# Fitting a helical minibinder to a TerB family protein

The site on this tellurite resistance TerB family protein from Alphaproteobacteria posed a problem of mixed chemistry. A binder had to cover a patch of leucine, methionine and alanine while accommodating the charged side chains, glutamines and exposed loop backbone around it.

Target sequence: MKAISHHTALIYTMVIVSAADGSMSEKELKIIGELTKVLPSFQGFDHSRLLAVCQECAQILQEPDGADAVMGLIDEGLPDVLHETAYWVALEVALADRRIALEEVRMLDALRRRLEIDKLTAAAIERGARAKYQVA

Starting binder, 63 residues: NDDESQEILLLAFRIEFSIFRGLNKIVRRARASGSPNLERIERAAERIKRAAQEWVDEVPRLV

Predicted complex (target, then binder):
């Protein structure tokens, strides 16, 4: 089996959410870059590969049913212990502009189902991610 | 430094993604409308995509 690494799977997760409405914002891409530097799940990631990994994902997304293909690669590349981490990074990207577009909501729901995250757990992760962006 | 290099790389990726998305949209509209120039439009779009990819592929060599 040619499973992608968990680093690649997490980056793919962030890219498909950012690309869901057909355009990627600069804020979303900045979040992707920052998370690869700070999350413990990215320890050992070769940052010179970040551009190539993003391009690989975008190329798959150009194909018919490309989002489903990327989801399959993500599922194959993620150990179970990182499924919730993947959902969390997806939400960090989706919340970069403080609003989640309908296309991003649909992608998050598809991701949740594919990674078998129950709705209560998903809601808890969403609540936590939203708390980060609260302002007084 | 490394933060500036990463920002440049991600901006280059964003530009490439936007070009591909726009060209794909143009081709889809030409196909849906039955354009007599569809093949020419497809060829030009592919040429522009290759040029954009070549440009973006050079950026990492500069950082």
């Amino acid at each position: 089996m040619k499973a992608i690494s968990h680093h690649t799977a997490l980056i793919y997760t962030m890219v498909i959410v950012s690309a869901a409405d057909g355009s990627m914002s600069e804020k979303e891409l900045k979040i992707i870059g920052e998370l690869t530097k700070v999350l413990p799940s990215f320890q050992g990631f070769d940052h010179s590969r970040l551009l190539a990994v993003c391009q690989e994902c975008a190329q798959i997304l150009q194909e018919p049913d490309g989002a489903d293909a990327v989801m399959g690669l993500i599922d194959e590349g993620l150990p179970d212990v990182l499924h919730e981490t993947a959902y969390w990074v997806a939400l960090e990207v989706a919340l970069a502009d403080r609003r989640i577009a309908l296309e991003e909501v649909r992608m998050l729901d598809a991701l949740r189902r594919r990674l078998e995250i129950d709705k209560l757990t998903a809601a808890a992760i969403e609540r936590g991610a939203r708390a980060k962006y609260q302002v007084a | 430094n490394d933060d500036e290099s990463q920002e440049i790389l991600l901006l280059a990726f964003r530009i490439e993604f936007s070009i591909f998305r726009g060209l794909n949209k143009i081709v889809r509209r030409a196909r849906a409308s039955g354009s007599p120039n569809l093949e020419r439009i497809e060829r030009a779009a592919e040429r522009i995509k290759r040029a954009a990819q070549e440009w973006v592929d050079e950026v990492p060599r500069l950082v």

The binder's first helix supplied most contacts, with F13 lying against target M24, L29, L51, C54, Q55 and A58. Its second helix touched target L51.

All structures and binding effects here were computed, so however plausible, they remain unmeasured predictions. Each design was built on the best one so far, called the reference. Residues belong to the binder unless labelled as the target's.

## Design 1: R14->K + E16->D + F17->Y + R21->E

R14 and R21 hydrogen-bonded to the backbone of target M24 and G22, respectively. E16 bonded to target Q55, and F17 covered target A19 and M24. The swaps were predicted to be very harmful, leaving no reliable pose. Shorter polar side chains may have fallen short of their partners, while tyrosine added a hydroxyl at a nonpolar contact.

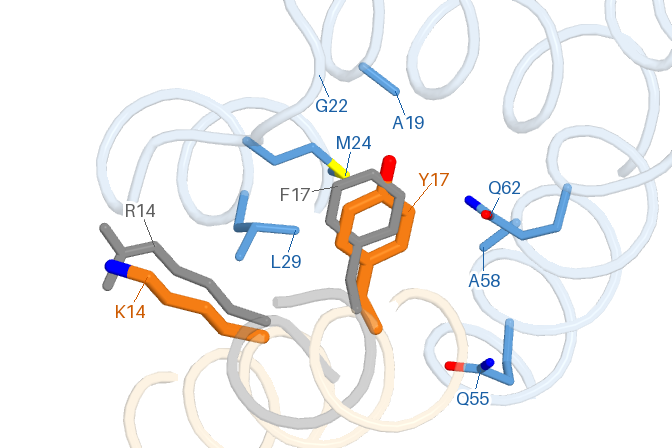
F17->Y and R14->K near target A19, M24 and L29, with old side chains gray, new ones orange and target residues blue. Throughout, dashed lines are the polar contacts of just the one model drawn; the text follows the consensus of the predictions, so the two can differ.

## Design 2: D3->Y + Q6->R + L10->M + V56->I

D3 formed a salt bridge with target K37. Q6 lay against target G33 and L50, L10 against target L29 and L50, and V56 against target L51. This design badly underperformed in silico and could not be placed with confidence. Removing an acid and adding arginine near the target's lysine plausibly made the charges less compatible.

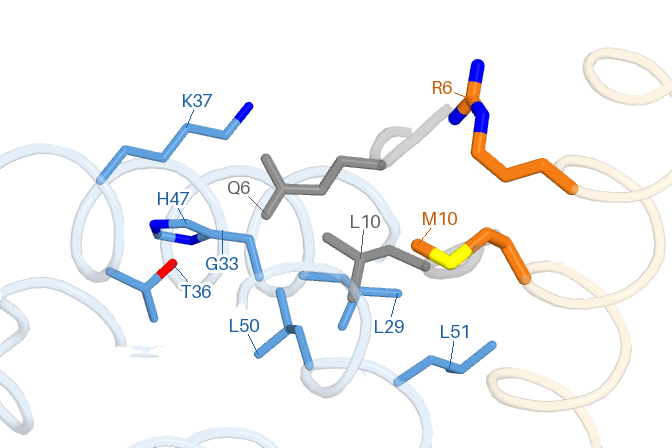
L10->M and Q6->R beside target L29, K37 and L50.

## Design 3: E7->L + E16->Q + F20->N + P36->G

E7 grazed target K30, E16 bonded to target Q55, F20 rested on target Q62, and P36 sat in a loop without lasting target contact. The combination outperformed the start in silico and became the reference.

L7 lay against target E26 and K30, perhaps exploiting the nonpolar stems of those charged side chains. Q16 kept the hydrogen bond without a charge, while N20 only brushed target Q62. F17 gained target A58, and F13 lost target L29. No swap could be credited alone.

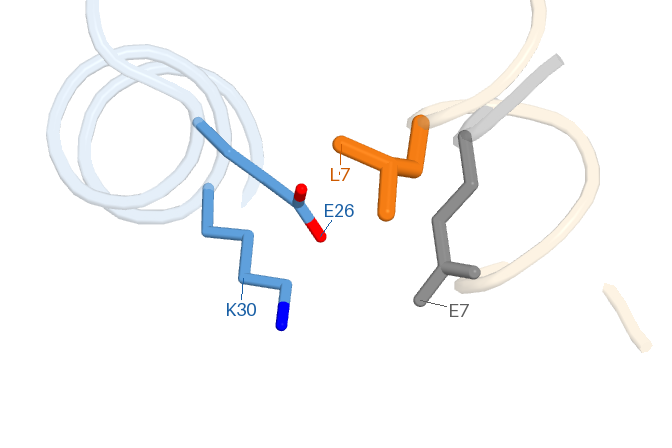
E7->L beside target E26 and K30.

## Design 4: D2->L + L10->W + R14->G + N20->G

D2 and N20 skimmed target K37 and Q62, whereas L10 and R14 both met target L29. The predicted harm was large, and no dependable pose emerged. Tryptophan may have crowded the patch, and glycines tend to loosen a helix.

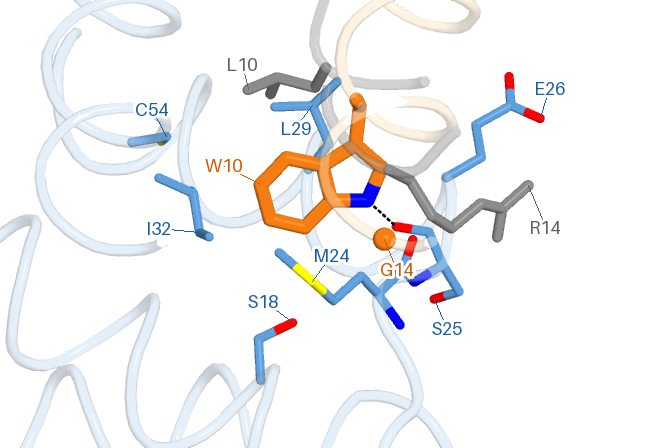
L10->W and R14->G near target M24, E26 and L29.

## Design 5: L7->Y + R14->M + Q16->N + N24->S

L7 leaned on target E26 and K30. R14, Q16 and N24 hydrogen-bonded to target M24, Q55 and Q62, respectively. In silico, the result underperformed severely, with its placement uncertain. Methionine cannot donate arginine's hydrogen bond, and the shortened polar side chains may have missed theirs.

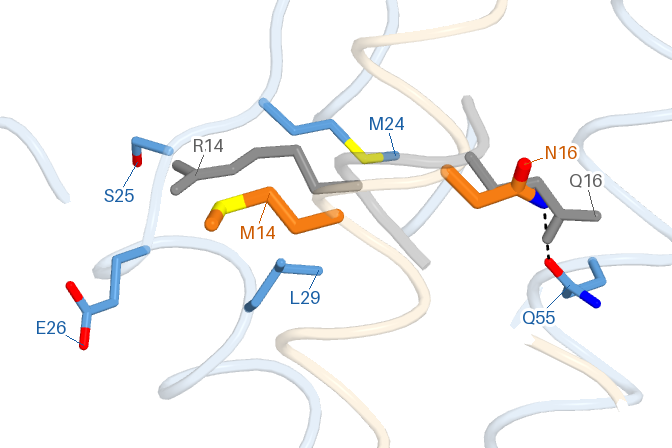
R14->M and Q16->N near target M24, L29 and Q55.

## Design 6: L9->I + R21->L + N24->Q + V56->L

L9 lightly touched target L51, which V56 also met. R21 rested on target G22, and N24 bonded to target Q62. These swaps were predicted to be strongly harmful and gave no trustworthy complex. Though mostly conservative, they may have upset the fit by changing side-chain length and branching.

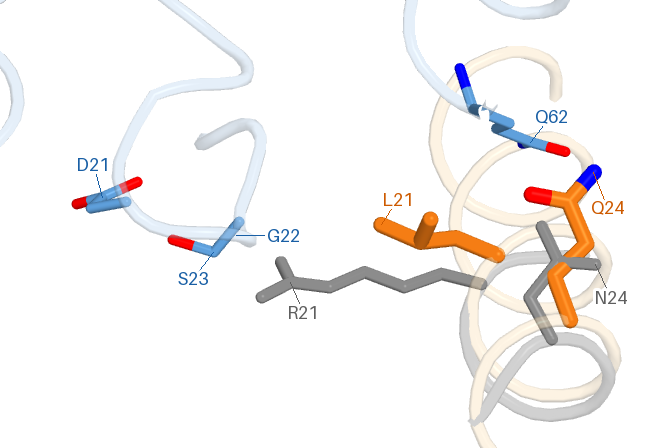
R21->L and N24->Q, overlaid on the earlier design's pose, near target G22 and Q62.

## Design 7: Q6->L + L7->E + I15->V + N20->V

Q6 met target G33 and L50 and, in this reference, bonded to target K37. L7 contacted target E26 and K30, N20 brushed target Q62, and I15 had no stable partner. The design underperformed the reference in silico.

L6 kept only target L50, and E7 again just grazed target K30. V20 settled against target Q62, and F13 regained target L29. The losses at positions 6 and 7 probably outweighed those gains.

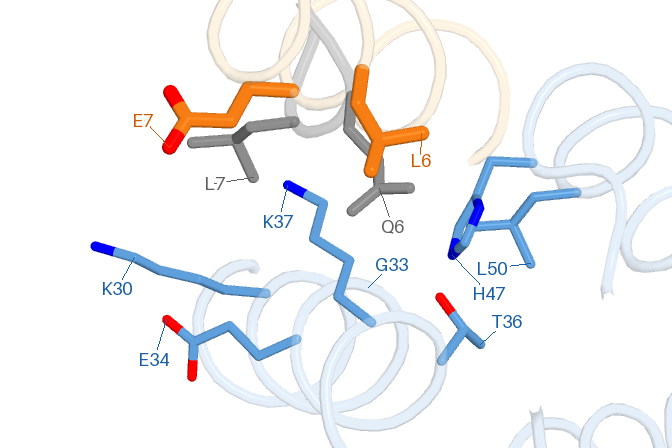
Q6->L and L7->E near target K30, K37 and L50.

## Design 8: L10->F + N24->S

L10 sat against target L29 and L50, and N24 bonded to target Q62. The pair was predicted to do great harm, and no convincing pose remained. Phenylalanine preserved hydrophobicity but may have had an unsuitable shape; serine's shorter reach could equally have been responsible.

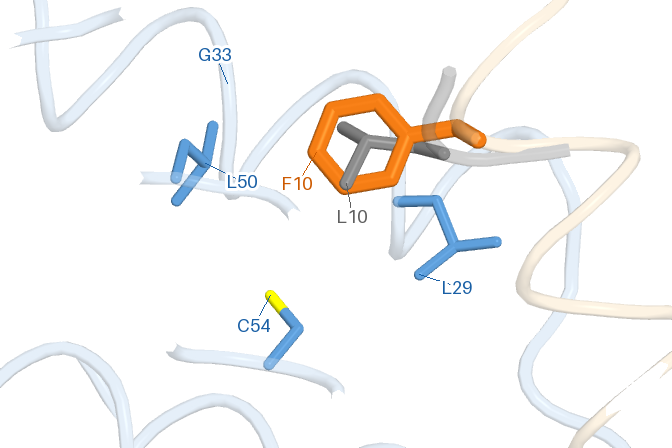
L10->F among target L29, G33, L50 and C54.

## Design 9: L9->A + R21->H + V27->I + A52->S

L9 skimmed target L51 and R21 lay on target G22, while V27 and A52 had no lasting target contacts. The design underperformed by a wide margin in silico.

A9 nestled against target L51, H21 and F17 both met target G22, and L7 lost target E26. These modest shifts did not explain so large a drop.

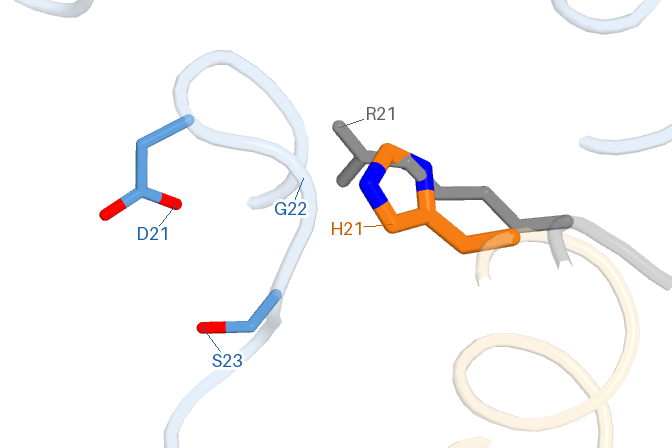
R21->H beside target D21, G22 and S23.

## Design 10: L7->Y + Q16->A + F17->L + P60->D

L7 met target E26 and K30, and Q16 bonded to target Q55. F17 spanned target A19, M24 and A58, while P60 touched target L51. Predicted to be very harmful, the swaps left the binding mode unresolved. Likely costs included a lost hydrogen bond, a lost aromatic ring and an acid beside a target leucine.

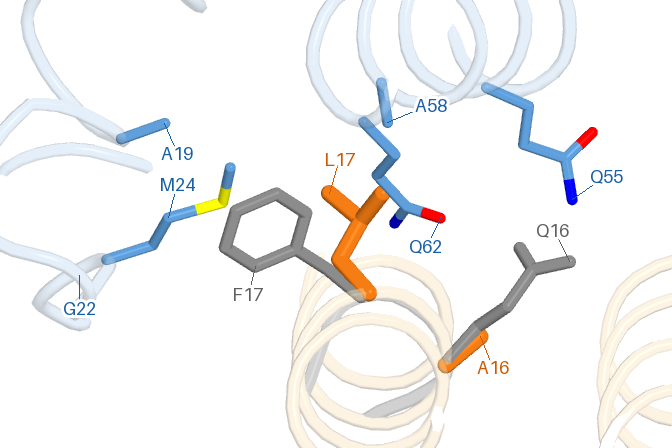
F17->L and Q16->A, overlaid on the earlier design's pose, near target A19, M24, Q55 and A58.

## Design 11: D3->R + L10->D + F17->L + N24->R

D3 paired with target K37 and N24 with target Q62, while L10 and F17 covered the nonpolar patch. This set heavily underperformed in silico, without a credible pose. Arginine at position 3 probably repelled the target's lysine, and aspartate at position 10 would be costly to bury.

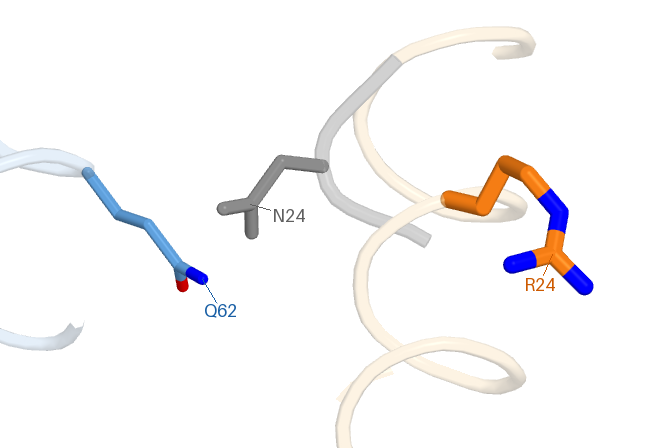
N24->R, overlaid on the earlier design's pose, beside target Q62.

## Design 12: S18->R + P60->Q

S18 had no persistent target contact, and P60 rested on target L51. Together the swaps were predicted to be helpful, and both entered the reference.

R18 reached the backbone of target S23 with a hydrogen bond, Q60 retained target L51, and R21 lost target G22. Arginine's reach may have helped, but so might removing proline from the second helix.

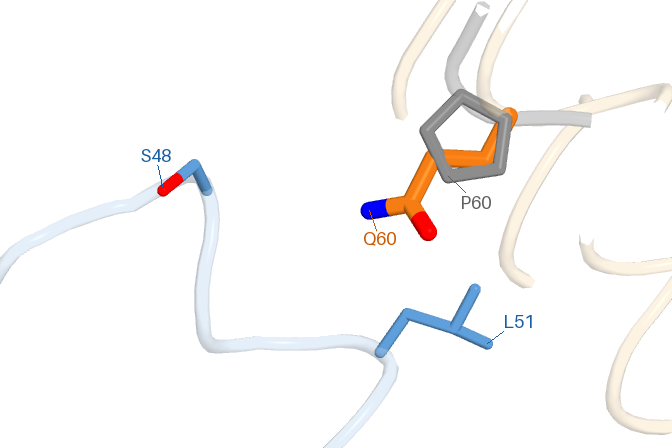
P60->Q beside target S48 and L51.

## Design 13: Q6->E + R18->L + S35->D + E39->P

Q6 lay against target G33 and L50, and R18 bonded to target S23. Neither S35 nor E39 steadily touched the target. The set was predicted to be harmless but no improvement, so the reference stayed.

E6 formed a salt bridge with target K37 and kept target L50. L18 merely brushed the target loop, R14 picked up the bond to target S23, and L7 lost target E26. Gains and losses may have cancelled, and R18 appeared replaceable in this setting.

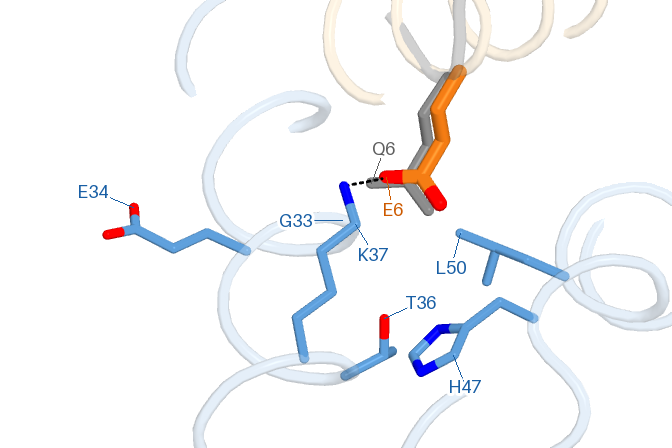
Q6->E near target G33, K37 and L50.

## Design 14: Q6->Y + L7->F + R18->T + Q60->W

Q6 touched target G33 and L50, L7 met target E26 and K30, R18 bonded to target S23, and Q60 lay on target L51. In silico, the design fell far short of the reference.

Y6 spread onto target K37 and H47 and hydrogen-bonded to target T36 and H47. F7 kept the leucine's partners, T18 lost contact, and W60 moved to target S48. Leaving target L51 may have mattered, but the contacts did not clearly explain the decline.

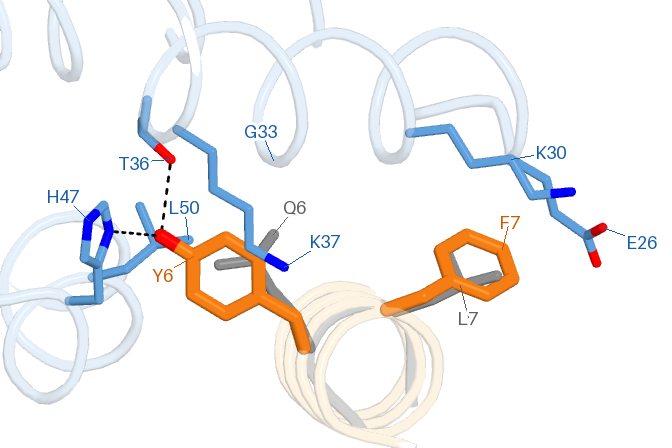
Q6->Y and L7->F near target E26, K30, T36 and H47.

## Design 15: L7->A + F13->V

L7 leaned on target E26 and K30, and F13 sat among target M24, L51, C54, Q55 and A58. The prediction was one of severe harm, with no well-defined complex. Both swaps removed nonpolar bulk, and valine probably could not fill the ring's central space.

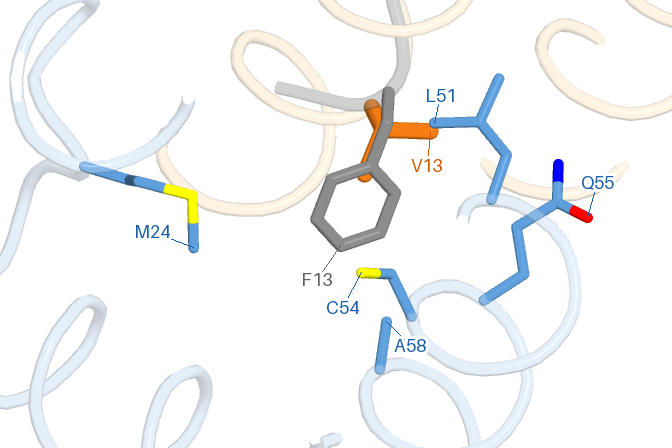
F13->V among target M24, L51, C54, Q55 and A58.

## Design 16: L9->Y + L10->K + N20->H + V56->Q

L9 and V56 bordered target L51, L10 met target L29 and L50, and N20 grazed target Q62. The variant greatly underperformed in silico and had no secure placement. Lysine and glutamine likely suited the target's leucines poorly.

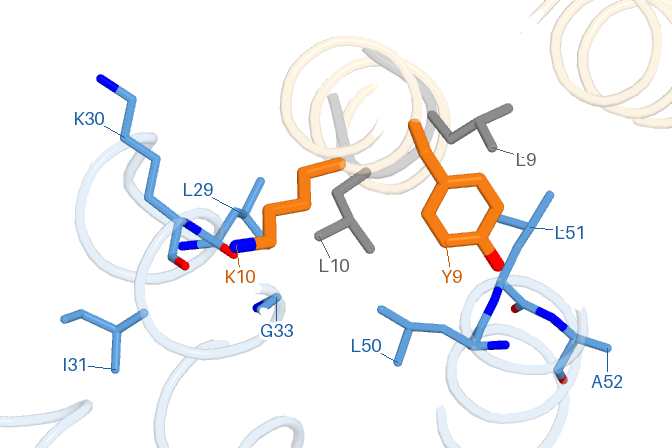
L10->K and L9->Y, overlaid on the earlier design's pose, near target L29, L50 and L51.

## Design 17: D2->E + L9->Y + L10->D + R14->E

D2 and L9 lightly touched target K37 and L51. L10 and R14 shared target L29, and R14 also bonded to target M24. These swaps were predicted to be highly harmful, and the pose was unreliable. Aspartate put charge on the nonpolar patch, and glutamate could not replace arginine as a hydrogen-bond donor.

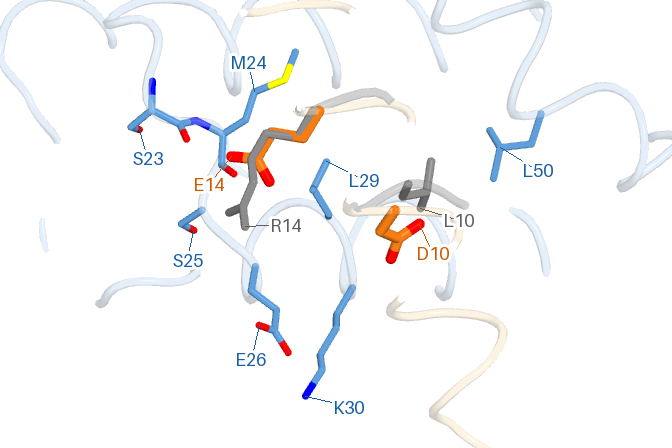
R14->E and L10->D, overlaid on the earlier design's pose, near target M24, E26 and L29.

## Design 18: N1->S + G22->A + L23->A + S35->D

N1 and S35 lay in binder loops, G22 and L23 in its first helix, and none had steady target contact. The design outperformed the reference in silico and replaced it.

The new residues also stayed clear of the target, so contacts offered no explanation. Alanine in place of glycine may have stabilized the helix, though this was not isolated.

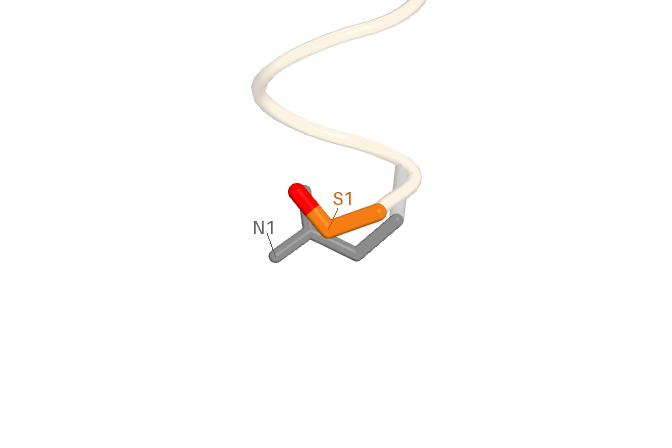
N1->S, with no target residue close enough to be drawn.

## The resulting binder

Design 18 was the best overall, carrying the swaps from designs 3, 12 and 18. It far outperformed the start in silico, with a confidently predicted interface.

Final sequence: SDDESQLILLLAFRIQFRINRAANKIVRRARASGDGNLERIERAAERIKRAAQEWVDEVQRLV

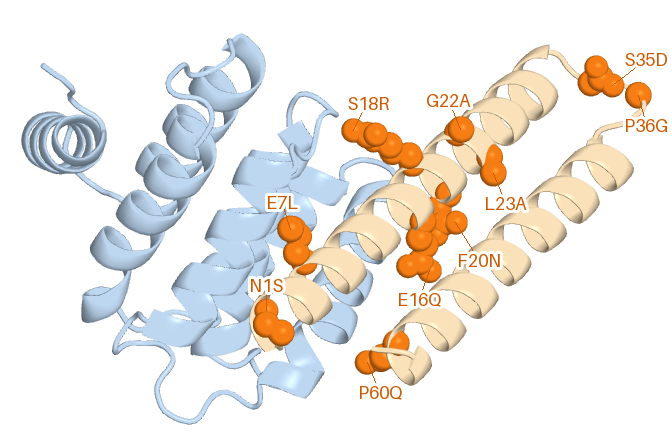
The whole final complex, with the target pale blue, the binder pale orange and side chains changed from the start as orange spheres.

## What this target wants

The predictions favored a nonpolar center: L10 against target L29 and L50, with aromatic F13 and F17 around target M24 and A58. L7 and L11 extended the contact to target E26, L7 also meeting target K30, while V56 and Q60 covered target L51.

Around that center they favored an acid at position 3 for target K37, arginine at 14 for the target M24 backbone, and glutamine at 16 for target Q55. R18 added an apparently replaceable bond to target S23, and position 6 accommodated glutamine or glutamate.

They disfavored designs that charged or reshaped L10, shrank F13, replaced R14 or F17, or put arginine near target K37. Designs altering R21 or N24 also fared poorly, although neither held a steady contact in the final model. Because swaps always came in groups, these preferences remained inferences about individual positions.